Interviewer: Which surface of the target does this antibody Fv cover?

Designer: An exposed loop and the neighboring strands and helices of a Bet v I/Major latex protein domain-containing protein from Mesangiospermae. The complexes are modeled, so every structure and outcome is a prediction rather than a measurement.

Interviewer: Here is the target: MGKLEFELEVKCSADKFWGGMKDTTVLFPKIFSNRFKSIEVVEGDGVNVGTVRLVKYTEDTPVITFAKEKVDLLDDTNKILGYSVIDGELMTHYKSLKGRIEVVPKGEGSLVKWSLEFEKASDEVPDPILMQEYASKAFIGLDTYLLKE

And the starting antibody: VH: QVQLVESGGGVVRPGRSLRLSCAASGFTFSKHAMNWVRQAPGKGLEWVAYIFSKESPNYYRDSVKGRFTISRDDSKNTLYLQMNSLRTEDTAVYYCAREEFSFIKNVLYSVGLDVWGLGTTVTVSS VL: DIVMTQSPLSLSVTPGEPASISCRSSQSLVAEGNVNLLDWYLQKPGHSPQLLIYLASKRASGVPDRFSGSGSGTEYTLKISRVEAEDVGVYYCMQSLRRPYTFGQGTKLEIK

Numbering runs sequentially along each chain. Antibody residues are labeled heavy or light, and the rest are the target's. What does heavy S110H do?

Designer: It is predicted to impair binding. The serine, in CDR-H3, only grazes V63, and the histidine mutant cannot be placed reliably. A ring may need more room than is available. The starting design remains the parent, the one we build on.

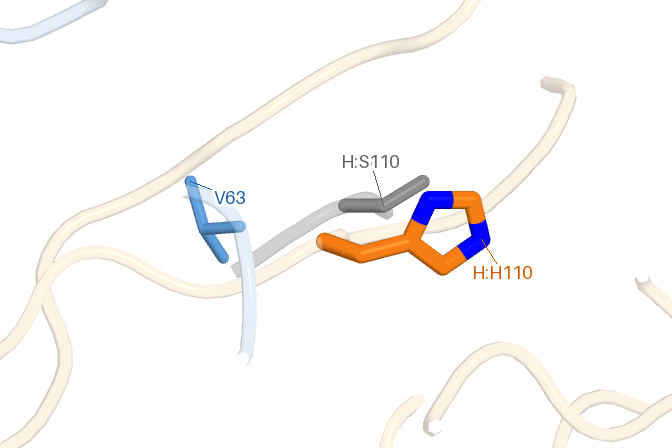
Heavy S110H near target V63, with the old side chain gray, the new one orange and target residues blue. The close-ups each come from a single predicted structure, whose polar contacts are dashed; only those that persist from model to model count as bonds in the text.

Interviewer: What about light A31Y with light L97I?

Designer: This mutant is predicted to bind more tightly and becomes the parent. In CDR-L1, tyrosine rests against P62, which alanine hardly reaches, and aromatic rings often pair well with proline. The isoleucine keeps leucine's contact with P62. Elsewhere, heavy K54 loses its salt bridge to D87 and a polar network forms: heavy Y50 hydrogen-bonds to E89, heavy S53 to D87, and heavy E55 pairs with K68. This comparison alone cannot apportion credit.

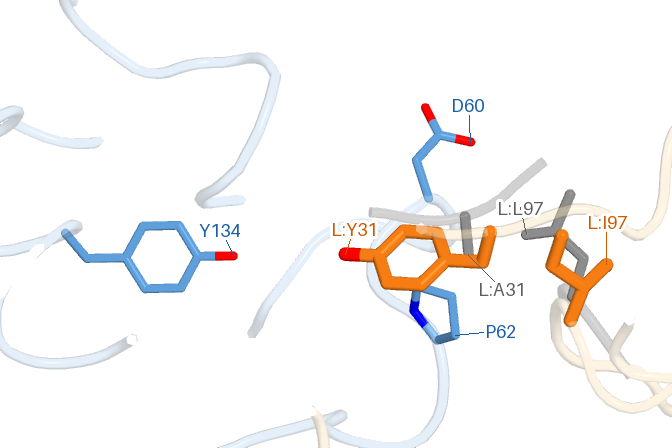
Light A31Y and L97I with target D60, P62 and Y134.

Interviewer: And heavy P57I with light R98N?

Designer: They are predicted to destabilize the complex severely. In the parent, the proline lies against L54, K56 and F66, and the arginine against E59. The mutant has no dependable model. Losing either proline's rigidity or a positive charge beside an acidic loop could be responsible.

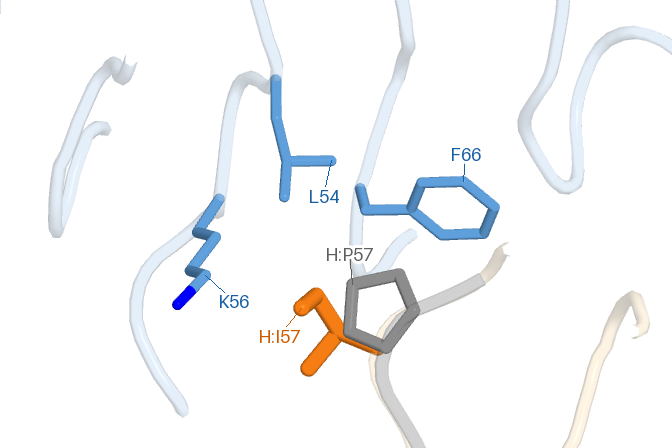
Heavy P57I with target L54, K56 and F66.

Interviewer: What happens with the reversion light Y31A?

Designer: It is predicted to be very harmful. With the ring on P62 gone, no convincing bound arrangement emerges. Light I97 is still present, which suggests that the earlier gain depends on the tyrosine.

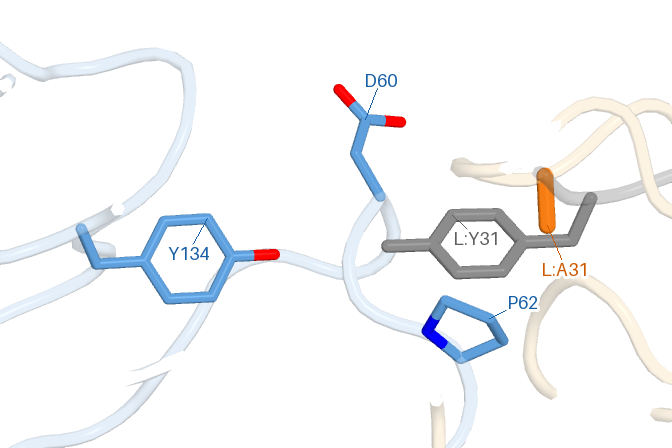
Light Y31A with target D60, P62 and Y134.

Interviewer: And light Y31V?

Designer: That mutant is predicted to bind more weakly, so tyrosine stays. Valine still contacts P62, but the heavy chain's polar network gives way to the original salt bridge between heavy K54 and D87. Perhaps the larger ring helps position the whole antibody.

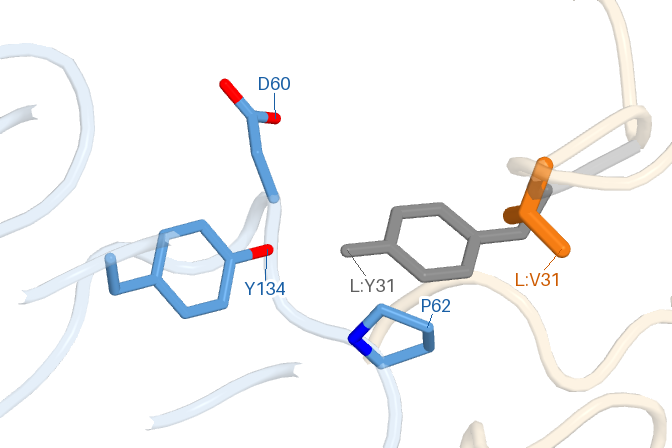
Light Y31V with target D60, P62 and Y134.

Interviewer: How does heavy L108Y fare?

Designer: It is predicted to impair binding greatly. This CDR-H3 leucine nestles among V63, E89, L90 and H93. The mutant's placement is too uncertain to read contacts from, but tyrosine is plausibly too bulky for that space.

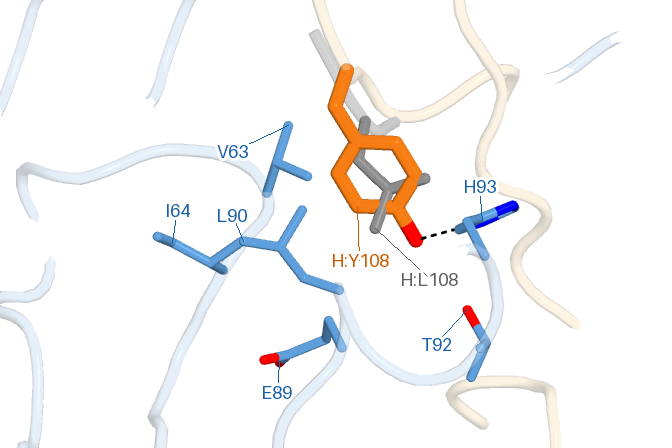
Heavy L108Y amid target V63, E89, L90 and H93.

Interviewer: What of heavy P57V with heavy S102D?

Designer: The pair is predicted to be harmful. Valine keeps proline's contacts with L54 and K56 but loses F66, while the aspartate, like the serine, only brushes H93. Light R98 also leaves E59. The lost packing may matter, though the added charge cannot be ruled out.

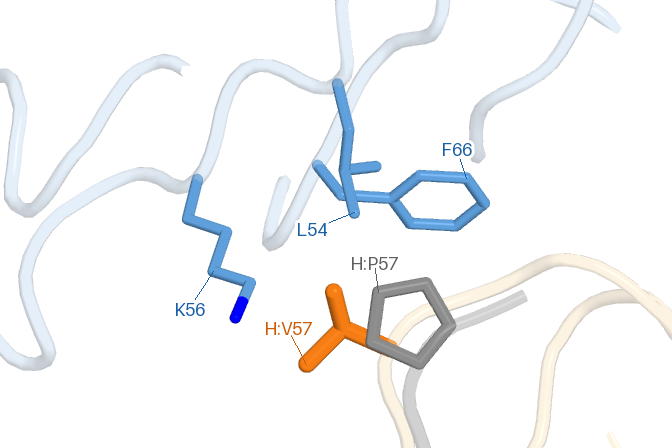
Heavy P57V with target L54, K56 and F66.

Interviewer: And heavy F52S together with light R98K?

Designer: This mutant is predicted to bind far more weakly and yields no trustworthy structure. The CDR-H2 phenylalanine covers F66, G88, E89 and T92, a surface serine is probably too small to span. Lysine keeps the charge of the arginine beside E59 but changes its shape, so either mutation could contribute.

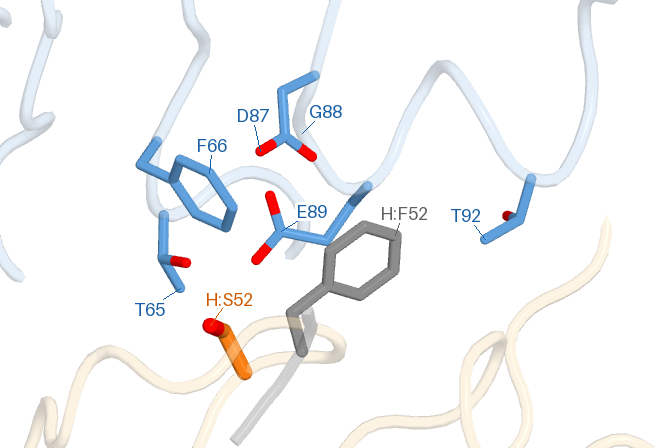
Heavy F52S with target F66, G88, E89 and T92.

Interviewer: What does light R98T do alone?

Designer: It is predicted to destabilize the complex. Where arginine leans on E59, threonine hydrogen-bonds to D60 and the E59 backbone. Light R99 gains a backbone bond to E59, and light E32 meets Y134. However, the heavy chain's polar network again gives way to the bridge from heavy K54 to D87. The local gains apparently fail to cover that loss and the missing charge.

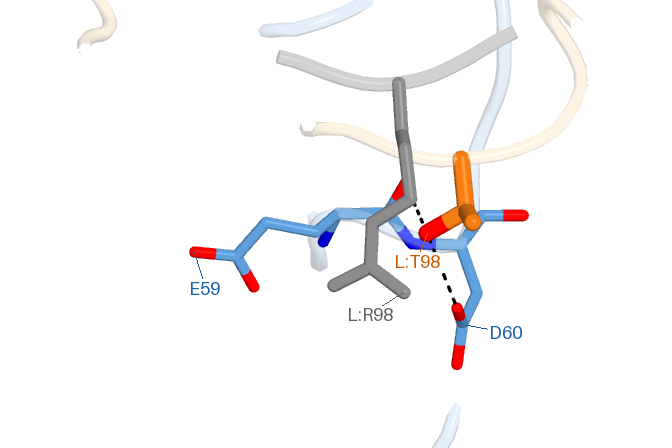
Light R98T beside target E59 and D60.

Interviewer: How about heavy N106R?

Designer: It is predicted to improve binding and is carried forward. The CDR-H3 asparagine merely skims P126, D127, I129 and L130. Arginine lies against L130 and forms a salt bridge with E133. Its long hydrocarbon stem and charged tip seem well matched to this helix.

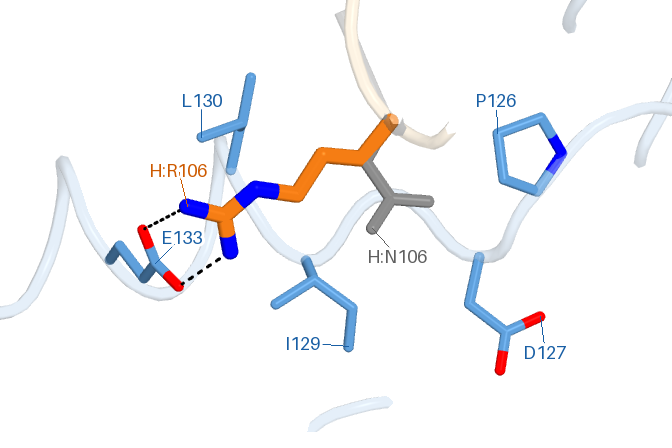
Heavy N106R with target P126, D127, I129, L130 and E133.

Interviewer: And heavy E55D?

Designer: That mutation is predicted to be helpful and joins the parent. Both acids form a salt bridge from CDR-H2 to K68, so the contacts do not explain the gain. A shorter side chain might give up less freedom on binding.

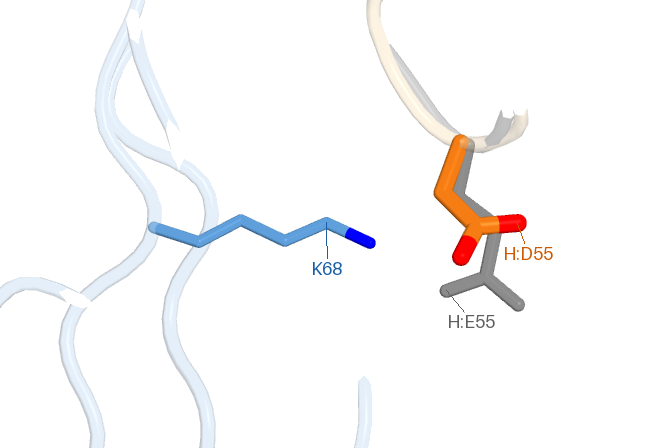
Heavy E55D beside target K68.

Interviewer: What comes of heavy N58G with heavy Y109A?

Designer: Together they are predicted to stabilize the complex, and both are kept. Heavy position 58 has no consistent target contact before or after, and heavy position 109 only grazes V63 either way. Elsewhere, heavy D55 gains a backbone hydrogen bond with K68, heavy Y59 bonds to the T65 backbone, and light Y31 reaches V63, while heavy L108 loses H93. The loops may be settling differently, but neither mutation can be credited alone.

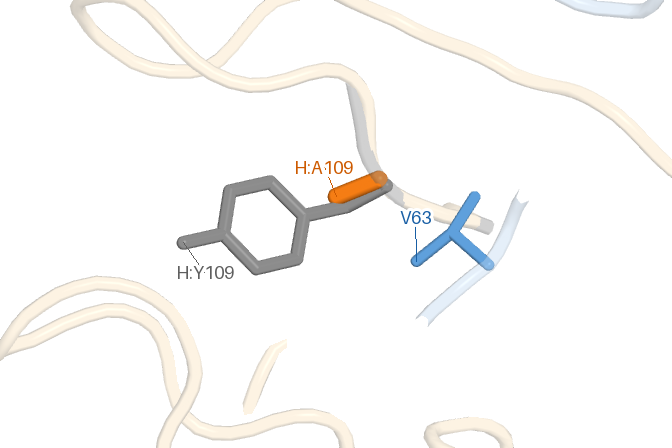
Heavy Y109A near target V63.

Interviewer: What about heavy Y59Q?

Designer: It is predicted to be harmless but no real help, so the parent stands. Glutamine keeps tyrosine's packing against T65 without its hydrogen bond to the backbone, suggesting that this bond adds little.

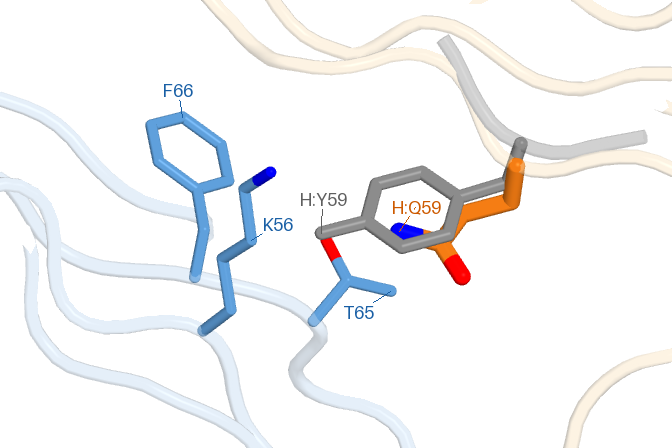
Heavy Y59Q with target K56, T65 and F66.

Interviewer: And heavy Y59K?

Designer: Binding is predicted to stay about the same, and tyrosine is retained. Lysine also rests on T65 without the hydrogen bond. Heavy F52 loses T92 and light R98 loses the salt bridge it makes to D60 in this parent, apparently at little net cost.

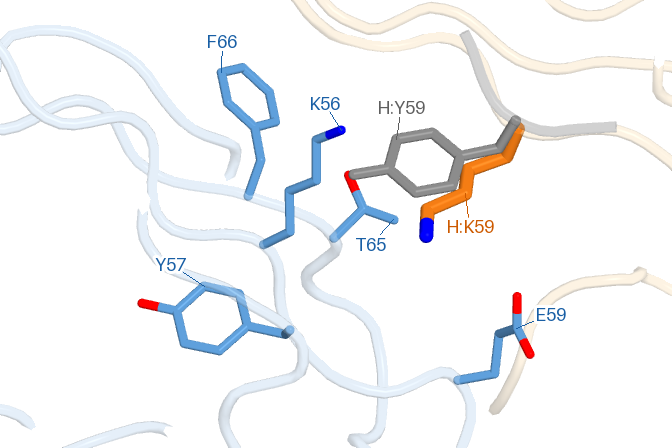
Heavy Y59K with target K56, Y57, E59, T65 and F66.

Interviewer: Which design comes out best overall?

Designer: The one carrying heavy E55D, N58G, N106R and Y109A with light A31Y and L97I. It is predicted to bind far more tightly than the starting antibody, and its interface is modeled with confidence.

Its sequence is: VH: QVQLVESGGGVVRPGRSLRLSCAASGFTFSKHAMNWVRQAPGKGLEWVAYIFSKDSPGYYRDSVKGRFTISRDDSKNTLYLQMNSLRTEDTAVYYCAREEFSFIKRVLASVGLDVWGLGTTVTVSS VL: DIVMTQSPLSLSVTPGEPASISCRSSQSLVYEGNVNLLDWYLQKPGHSPQLLIYLASKRASGVPDRFSGSGSGTEYTLKISRVEAEDVGVYYCMQSIRRPYTFGQGTKLEIK

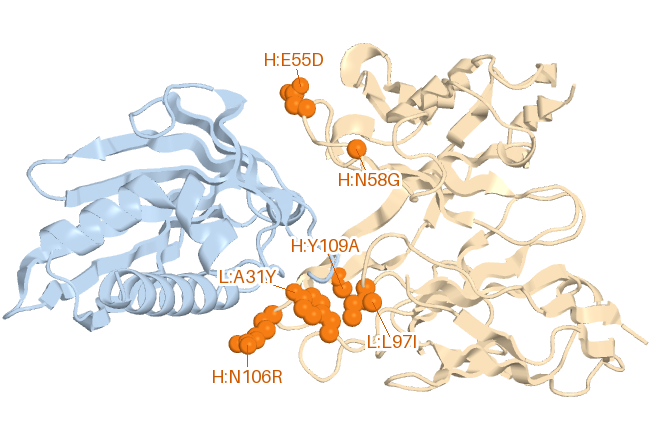
The whole final complex, with the target pale blue, the antibody pale orange and side chains that differ from the start as orange spheres.

Interviewer: So what does this target want from a binder?

Designer: The predictions favor fitted hydrophobic contacts bordered by complementary polar groups. That means an aromatic ring at light 31 over P62 and V63, leucine at heavy 108 against V63 and L90, and probably phenylalanine at heavy 52 and proline at heavy 57 around F66. Heavy F103 also covers H93, Y94, V125 and P126, although no mutant probes it.

Among polar contacts, they favor arginine at heavy 106 for E133, arginine at light 98 by E59 and D60, aspartate at heavy 55 by K68, and hydrogen bonds from heavy Y50 and S53 to E89 and D87. Heavy 59 tolerates glutamine or lysine, both still touching T65.

They argue against shrinking light 31, putting bulky rings at heavy 108 or 110, and gaining local hydrogen bonds at the expense of the heavy chain's polar network.